Reshaping an antibody against an ATP synthase subunit

The binder covers a patch of beta strands and neighboring loops, where greasy side chains lie among charged ones. This surface belongs to an ATP synthase F1 complex delta/epsilon subunit N-terminal domain-containing protein from Candidatus Levybacteria. All structures and binding effects here are computed, not measured.

Target: MNPDLNNQPLILLKIQTKEGVTFDDKVKAFTSFNEKGIFDVLPQHENFISVIKDKIIIHKASGEDQEIKIDNGVLKVYENEAHVFLGLTEPGKF

Starting antibody Fv: VH: EVQLLESGGGLVQPGGSLRLSCAASGFTFKYSTMSWVRQAPGKGLEWVSTIDYDGEEKYDAESVKGRFTISRDNSKNTLYLQMNSLRAEDTAVYYCAKVWGWYGGDGDSAFFDPWGQGTLVTVSS VL: QSALTQPRSVSGSPGQSVTISCTGTRSDIGDDNYVSWYQQHPGKAPKVIIYDDSNRPSGVPDRFSGSKSGNTASLTISGLQAEDEADYYCSAYADNKILFGGGTKVTVL

Structure prediction before any mutation:
């Protein structure tokens, strides 16, 4: 058993498109991009709203990273929950 | 797994140069802000330099500005510190560290997790 | 220059609580600038124990707590244990600079 996985603070990340929820899990952190540059959201991050672009890098509780390409979206962080709303185009579509 | 392994330390004369390397693994290095932090023997921690994920922005402590250059090679998952015009007061253990931080909130936040084990630089005649 | 001020040392007996202060200017430690704390055992690299004033990362026991009021951040270690004997550093990020306190040696009596 990996003790880091069992005692690790986590934040809920939910990614939604017009088609529905495409990611809904607790994660160690995630990284994205806005007009100020790259930023990280960790558990118990202050509440805020941001337009995001380019990609979301999900830092999973397992330690593995997952990259999701996006055009743009809106991120809302509120009370240790992060909700991402993506536009009409699916992430990574080309 | 996340690992940071510094190398390149050693003994150098004042006025000399040295290049430190930090090999990173177990995380997505190319999207991570990175720093060097040093600690002189028996002394406290001192921030040296920070570089953003793509190398476009670099921030140096005043004590090293113009003498040290932070850089990165994302294809090799490696962070570098080029140290020129070395002085006795640059003698320290140099740590590589991954920076976590955020923008868009009400305040400024950054912290270091994890740290490498450090590499000793000794500047002595 | 903008060094954060910590006591040189604090001590306590096993099971007691100790508190370490970290004081800076308003521009370095204020309502909008977050403080992190690092534990360093002799011969080891620092390890983050508190970030964003009061948040504990994975693997840090809940006997470590952080707080901030005005320009002073505090680290409290409750239920002090022998393994808590180490050096402790506060840090703040302000204006694209990283500041460290001078460090506090915690001694377990």
């Amino acid at each position: 058993m990996n003790p880091d996985l069992n005692n690790q603070p986590l934040i809920l990340l939910k990614i939604q498109t017009k088609e529905g929820v495409t990611f809904d899990d607790k994660v160690k952190a995630f990284t994205s991009f806005n007009e100020k540059g790259i930023f990280d959201v960790l558990p118990q991050h202050e509440n805020f709203i941001s337009v995001i672009k380019d990609k979301i890098i999900i830092h999973k509780a397992s330690g593995e990273d997952q990259e999701i390409k996006i055009d743009n979206g809106v991120l809302k962080v509120y009370e240790n929950e992060a909700h991402v709303f993506l536009g009409l185009t699916e992430p990574g579509k080309f | 797994e996340v690992q940071l392994l510094e190398s390149g330390g050693g003994l150098v004369q004042p006025g000399g140069s040295l290049r430190l390397s930090c090999a990173a693994s177990g995380f997505t290095f190319k999207y991570s802000t990175m720093s060097w932090v040093r600690q002189a023997p028996g002394k406290g921690l001192e921030w040296v330099s920070t570089i953003d994920y793509d190398g476009e922005e670099k921030y140096d402590a005043e004590s090293v500005k113009g003498r040290f250059t932070i850089s990165r090679d994302n294809s090799k998952n490696t962070l570098y510190l080029q140290m020129n015009s070395l002085r006795a007061e640059d003698t320290a253990v140099y740590y590589c560290a991954k920076v976590w931080g955020w923008y868009g909130g009400d305040g400024d936040s950054a912290f270091f997790d994890p740290w490498g084990q450090g590499t000793l630089v000794t500047v002595s005649s | 220059q903008s060094a954060l001020t910590q006591p040189r040392s604090v001590s306590g007996s096993p099971g007691q609580s100790v508190t370490i202060s970290c004081t800076g200017t308003r521009s370095d430690i204020g309502d909008d600038n977050y403080v992190s704390w690092y534990q360093q055992h002799p011969g080891k690299a620092p390890k983050v124990i508190i970030y964003d004033d009061s948040n504990r990362p994975s693997g840090v026991p809940d006997r470590f707590s952080g707080s901030k009021s005005g320009n002073t951040a505090s680290l409290t270690i409750s239920g002090l244990q022998a393994e808590d004997e180490a050096d402790y550093y506060c840090s703040a990020y302000a204006d694209n600079k990283i500041l460290f306190g001078g460090g506090t040696k915690v001694t377990v009596l």

Numbering runs sequentially along each chain. Antibody residues are marked heavy or light, and unmarked residues are the target's. Each trial is built on and compared with the template, the best design so far.

Trial 1. Heavy tyrosine 53, in CDR-H2, rests against the target's Phe33 and Ile38. Should swapping it to leucine be avoided?

Result: Yes, predicted binding drops sharply. Leucine reaches both partners, but heavy Tyr31 loses Phe33. A branched side chain probably fills this greasy patch less well than a flat ring.

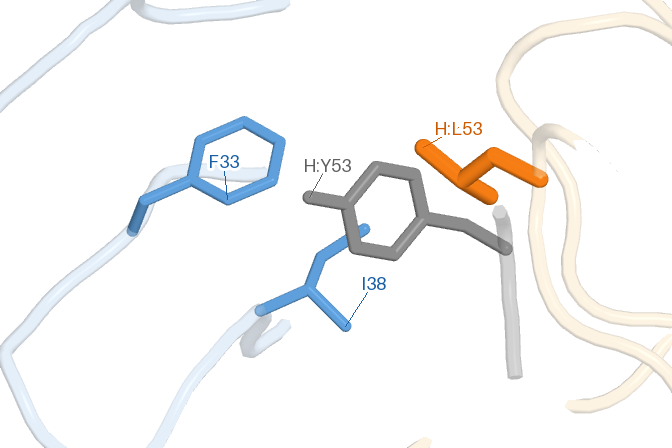
Heavy tyrosine 53 to leucine beside Phe33 and Ile38, with the old side chain gray, the new one orange and target residues blue. Here and below, any dashes link polar atoms that lie close in one sampled model; the text follows the consensus of the predictions, so the two can differ.

Trial 2. Could you advise whether heavy tyrosine 53 to phenylalanine, at that same Phe33 and Ile38 patch, weakens or strengthens the grip?

Result: Neither, the modelled grip is essentially unchanged, and the template stays. Both contacts persist, suggesting that the ring matters more than its hydroxyl.

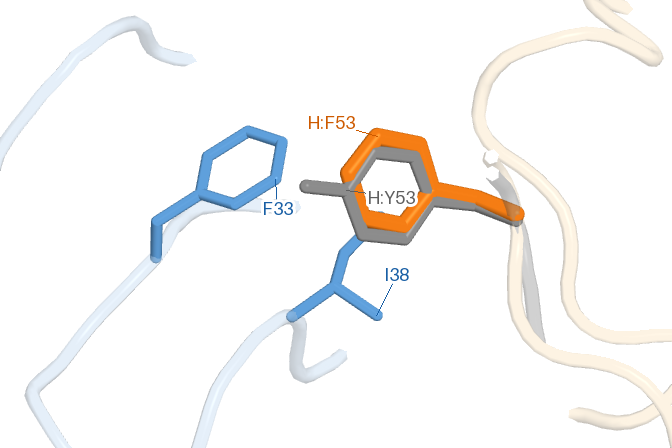
Heavy tyrosine 53 to phenylalanine, with Phe33 and Ile38.

Trial 3. Heavy Phe27, in CDR-H1, grazes Asp65, while light Ser58, in CDR-L2, lies against Gln8. Would you expect heavy phenylalanine 27 to arginine plus light serine 58 to aspartate to destabilise the complex?

Result: Yes, it is predicted to be less stable. Both new residues keep those contacts, but heavy Thr28 loses its backbone hydrogen bond to Asp65 and heavy Tyr31 loses Phe33. Arginine may unsettle CDR-H1, though either swap could be responsible.

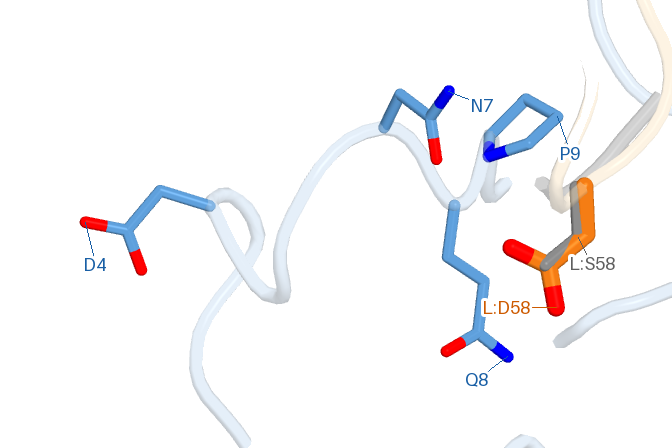
Light serine 58 to aspartate, with Asp4, Asn7, Gln8 and Pro9.

Trial 4. Does heavy phenylalanine 27 to leucine, replacing the ring that brushes Asp65, bring stronger binding?

Result: No, computed binding about matches the template, which stays. Leucine makes no lasting target contact. CDR-H3 gives up contacts with Ala29, Asp40 and His45, and why that costs so little is unclear.

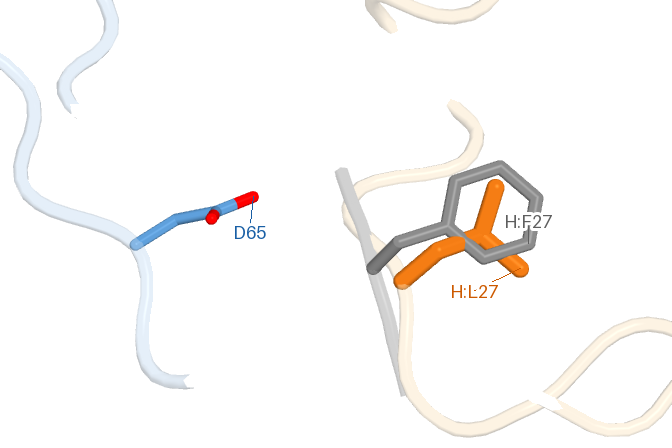
Heavy phenylalanine 27 to leucine, with Asp65.

Trial 5. Heavy Tyr103, in CDR-H3, leans on Ile38 and Phe39. Could you assess whether heavy tyrosine 103 to phenylalanine makes a better or worse binder?

Result: Neither, it is predicted to be comparable and is not kept. The ring only skims Lys36 and Ile38. New hydrogen bonds, from heavy Trp102 to His45 and light Asn55 to the Pro43 backbone, may offset losses at Asp65 and Ala29.

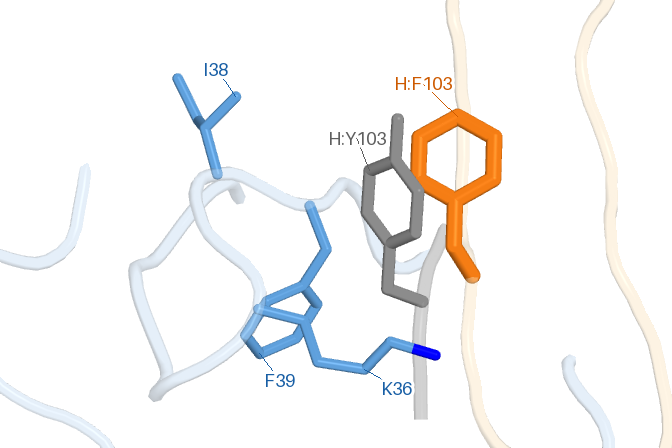
Heavy tyrosine 103 to phenylalanine, with Lys36, Ile38 and Phe39.

Trial 6. Heavy Gly105, in CDR-H3, has no stable contact with the target. Should heavy glycine 105 to proline be avoided?

Result: No, it boosts predicted binding and enters the template. Proline makes no steady contact either, but heavy Trp102 now meets Glu46 and heavy Tyr103 meets Gly37, while heavy Tyr31 loses its hydrogen bond to Lys55. Proline restricts the backbone and may hold the loop in a useful shape.

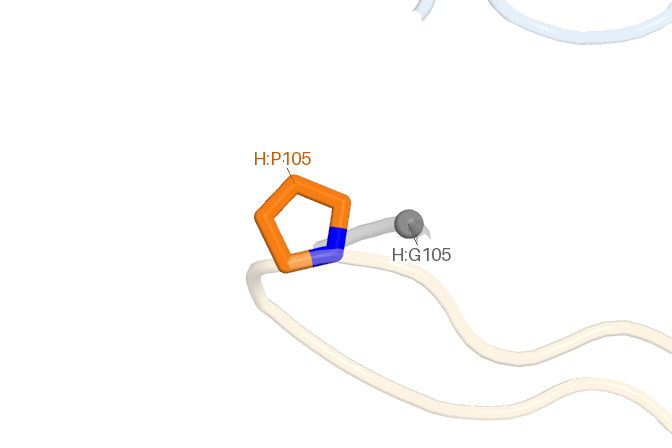
Heavy glycine 105 to proline, with the old binder overlaid on the new pose and no target residue near enough to draw.

Trial 7. Heavy Tyr31, in CDR-H1, lies over Phe33, Lys55, Ile57 and Glu67, hydrogen bonding to the last. Heavy Gly104 grazes Lys36. Does heavy tyrosine 31 to phenylalanine with heavy glycine 104 to threonine weaken or strengthen the grip?

Result: It greatly weakens the modelled grip. Phenylalanine keeps the packing without the hydrogen bond, and threonine meets Phe48. The missing hydroxyl or a loop strained by losing glycine could be responsible.

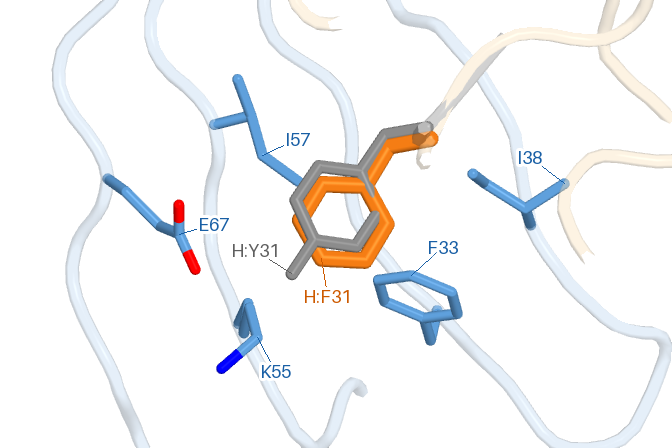
Heavy tyrosine 31 to phenylalanine, with Phe33, Ile38, Lys55, Ile57 and Glu67.

Trial 8. Heavy Gly101, in CDR-H3, hydrogen bonds to Asp40 through its backbone, and heavy Gly104 brushes Lys36. Would you expect heavy glycine 101 to threonine plus heavy glycine 104 to leucine to destabilise the complex?

Result: Yes, predicted stability falls steeply. The Asp40 bonds survive, leucine reaches Lys36, His45 and Phe48, and heavy Asp108 forms a salt bridge with Lys36. However, heavy Trp102 loses Glu46 and light Asn55 loses Gln44. The added contacts may come at the price of a distorted loop.

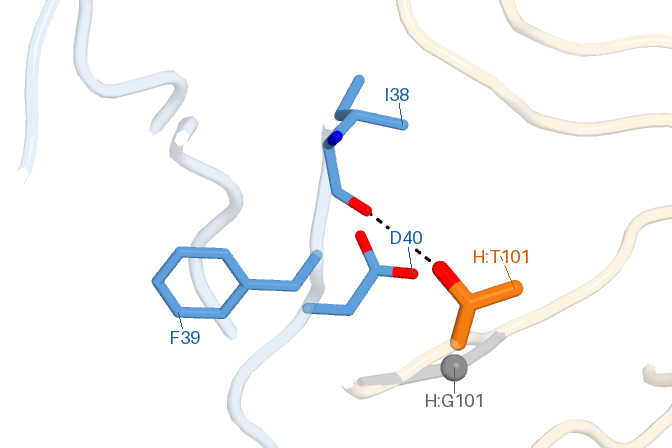
Heavy glycine 101 to threonine, with Ile38, Phe39 and Asp40.

Trial 9. Does heavy glycine 101 to leucine alone, where the backbone holds Asp40, bring stronger binding?

Result: No, computed binding weakens. The Asp40 bonds remain, but the side chain finds no partner and heavy Tyr103 loses Gly37. This version of the loop may accommodate the bulk poorly.

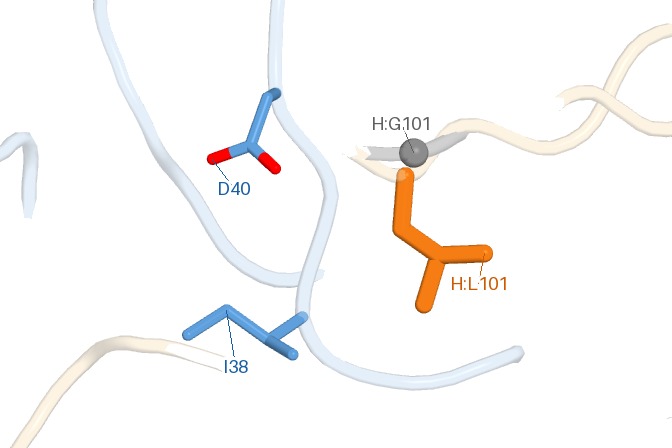
Heavy glycine 101 to leucine, with Ile38 and Asp40.

Trial 10. Heavy Phe27 skims Asp65, and heavy Tyr31 covers Phe33, Lys55, Ile57 and Glu67. Do heavy phenylalanine 27 to tyrosine and heavy tyrosine 31 to methionine make a better or worse binder?

Result: A worse one, by prediction. The new tyrosine still only skims Asp65. Methionine keeps the other partners but loses Glu67, hydrogen bond included, and heavy Asp106 approaches the like-charged Glu46. A flexible chain may substitute poorly for the ring, though neither swap is isolated.

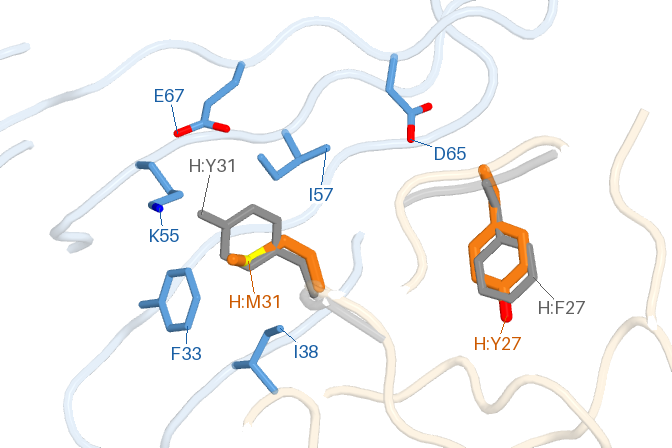
Heavy tyrosine 31 to methionine and heavy phenylalanine 27 to tyrosine, with Phe33, Ile38, Lys55, Ile57, Asp65 and Glu67.

Trial 11. Heavy Gly101 bonds to Asp40, and light Tyr34, in CDR-L1, hydrogen bonds to Glu46. Should heavy glycine 101 to aspartate with light tyrosine 34 to threonine be avoided?

Result: Yes, predicted binding drops heavily. The binder shifts, and aspartate touches Leu42 but loses the backbone-to-backbone bond with Asp40. Threonine falls short of Glu46, and heavy Trp102 leaves His45 and Glu46. Placing an acid beside Asp40 and removing a partner of Glu46 could both hurt.

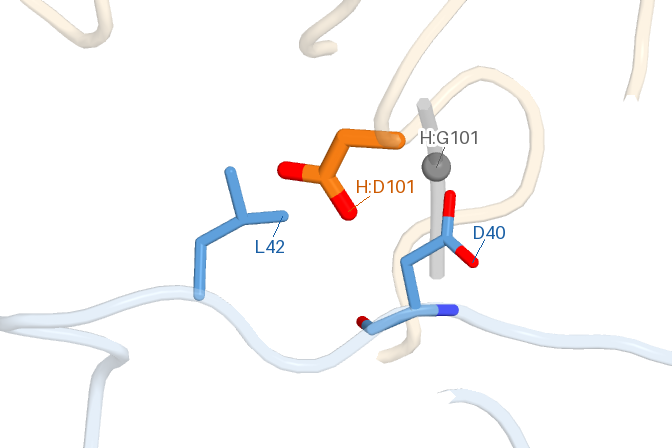
Heavy glycine 101 to aspartate, with Asp40 and Leu42.

Trial 12. Heavy Gly101 holds Asp40, whereas heavy Ala110 and light Asn33 have no steady target partners. Do heavy glycine 101 to leucine, heavy alanine 110 to serine and light asparagine 33 to tyrosine together weaken or strengthen the grip?

Result: They weaken the modelled grip. The Asp40 bonds persist and the serine and tyrosine gain no foothold, while heavy Tyr31 loses Phe33 and heavy Tyr103 loses Gly37. The outcome resembles that of leucine alone, so its companions seem to offer no rescue.

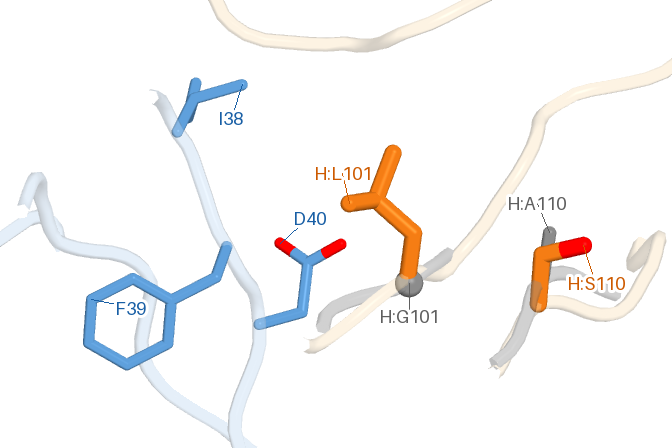
Heavy glycine 101 to leucine and heavy alanine 110 to serine, with Ile38, Phe39 and Asp40.

Trial 13. Heavy Thr28 hydrogen bonds to Asp65, heavy Gly104 grazes Lys36, and light Tyr34 bonds to Glu46. Would you expect heavy threonine 28 to leucine, heavy glycine 104 to lysine and light tyrosine 34 to tryptophan to destabilise the complex?

Result: Yes, the predicted loss is large. The new side chains touch Asp65, His45 and Glu46 respectively, but without hydrogen bonds. The binder moves, and CDR-H3 loses contacts with Asp40, Leu42 and His45. Bulk probably cannot replace polar partners for these acids, though the blame cannot be divided.

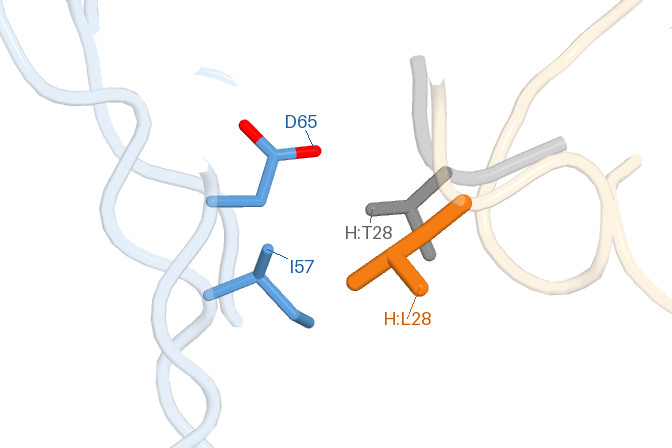
Heavy threonine 28 to leucine, with Ile57 and Asp65.

Trial 14. Heavy Gly101 bonds to Asp40. Heavy Asp106 has no steady contact, although it sat near Glu46 in the starting design. Does heavy glycine 101 to leucine with heavy aspartate 106 to glycine bring stronger binding?

Result: Yes, stronger binding is predicted, and both swaps enter the template. The Asp40 bonds hold, and the new glycine's backbone hydrogen bonds to Glu46. Heavy Trp102 also bonds to Glu46 and reaches Phe48, while heavy Tyr103 loosens from Lys36 and Gly37. Since leucine alone fared worse, the gain probably depends on the glycine, which removes a negative charge and may let the loop settle against Glu46.

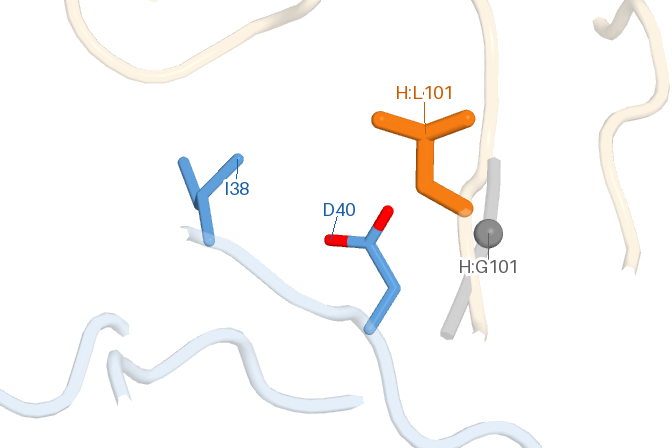
Heavy glycine 101 to leucine, with Ile38 and Asp40.

Trial 15. Heavy Val99 brushes Asp40 and light Arg56 brushes Pro9. Light Ser58 touches Gln8 and hydrogen bonds to the Asn7 backbone. Do heavy valine 99 to threonine, light arginine 56 to glycine and light serine 58 to proline make a better or worse binder?

Result: A much worse one, as computed. Threonine still brushes Asp40, glycine loses contact, and proline trades Asn7 and Gln8 for Pro9. Light Asn55 loses Gln44, and heavy-chain contacts are reshuffled. Glycine and proline may reshape CDR-L2, but no swap is tested separately.

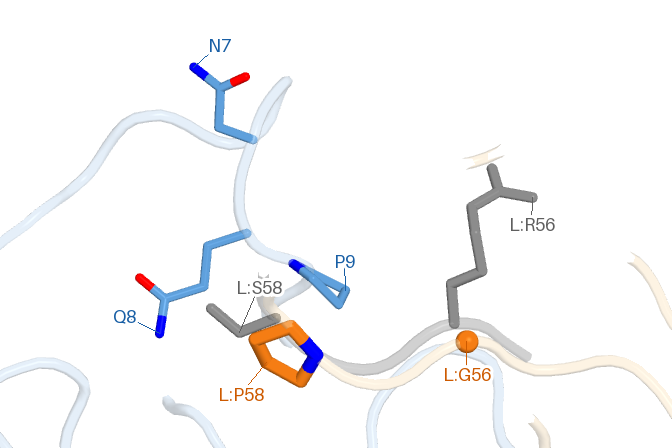
Light serine 58 to proline and light arginine 56 to glycine, with Asn7, Gln8 and Pro9.

Trial 16. Heavy Lys30 grazes Glu67, heavy Phe111 rests on Leu42, and light Ser58 contacts Asn7 and Gln8. Should heavy lysine 30 to glutamate, heavy phenylalanine 111 to valine and light serine 58 to leucine together be avoided?

Result: No, they boost predicted binding, and all enter the template. Glutamate has no steady partner and valine keeps Leu42. Leucine gives up the Asn7 bond but lies against Gln8 and Pro9, while light Tyr34 adds packing against Glu46. The broader packing may help, though credit belongs to the set.

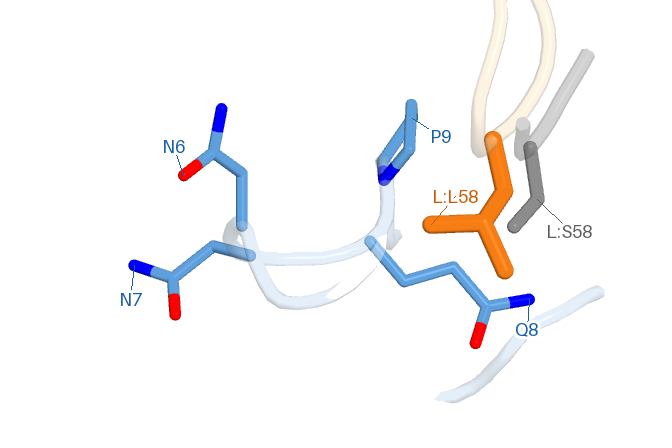
Light serine 58 to leucine, with Asn6, Asn7, Gln8 and Pro9.

Trial 17. Heavy Tyr31 covers Phe33, Lys55 and Ile57 and bonds to Lys55, while heavy Tyr103 skims Lys36. Does swapping both tyrosines to phenylalanine weaken or strengthen the grip?

Result: Neither, the modelled grip is much the same, and the template stays. Both rings keep their places, the Lys55 bond disappears, and heavy Glu30 nears the like-charged Glu67. The hydroxyls appear dispensable here, casting suspicion on the heavy glycine 104 swap in trial 7, although that template differed.

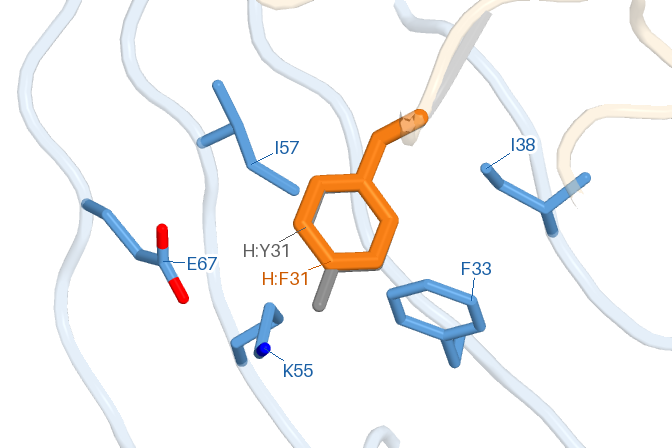
Heavy tyrosine 31 to phenylalanine, with Phe33, Ile38, Lys55, Ile57 and Glu67.

The best design comes from trial 16. It carries heavy Glu30, Leu101, Pro105, Gly106 and Val111 with light Leu58, and is predicted to bind far better than the start, with a confidently modelled interface.

Final antibody: VH: EVQLLESGGGLVQPGGSLRLSCAASGFTFEYSTMSWVRQAPGKGLEWVSTIDYDGEEKYDAESVKGRFTISRDNSKNTLYLQMNSLRAEDTAVYYCAKVWLWYGPGGDSAVFDPWGQGTLVTVSS VL: QSALTQPRSVSGSPGQSVTISCTGTRSDIGDDNYVSWYQQHPGKAPKVIIYDDSNRPLGVPDRFSGSKSGNTASLTISGLQAEDEADYYCSAYADNKILFGGGTKVTVL

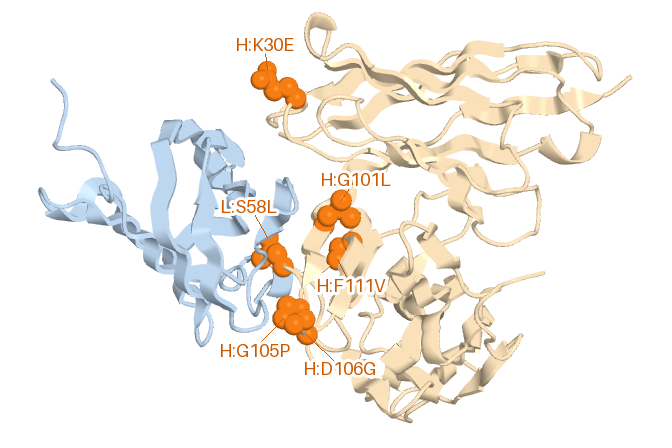
The final complex, target pale blue and binder pale orange, with side chains that differ from the start as orange spheres.

What does this target want from a binder? The predictions favor aromatic rings at heavy 31 and 53, over Phe33, Ile38 and Ile57, with hydroxyls apparently optional. At the center, heavy Trp100 covers Ala29, Asp40, Leu42 and His59, and heavy Trp102 covers Phe39, His45, Glu46 and Phe48, though neither tryptophan is ever swapped. Heavy Val111 and light Tyr51 add greasy contact with Leu42, light Asn55 bonds to the Gln44 backbone, and light Leu58 covers Gln8 and Pro9.

The favored designs give the target's acids hydrogen-bond partners: heavy Thr28 for Asp65, the heavy 101 backbone for Asp40, and heavy Trp102, heavy Gly106 and light Tyr34 for Glu46. They shape CDR-H3 with proline at heavy 105 and glycine at heavy 106, and leucine at heavy 101 is favored only alongside that glycine. The predictions argue against leucine at heavy 53 and, less firmly because those swaps come in groups, against acids near Asp40 or Glu46 and against replacing heavy Gly104 or light Tyr34.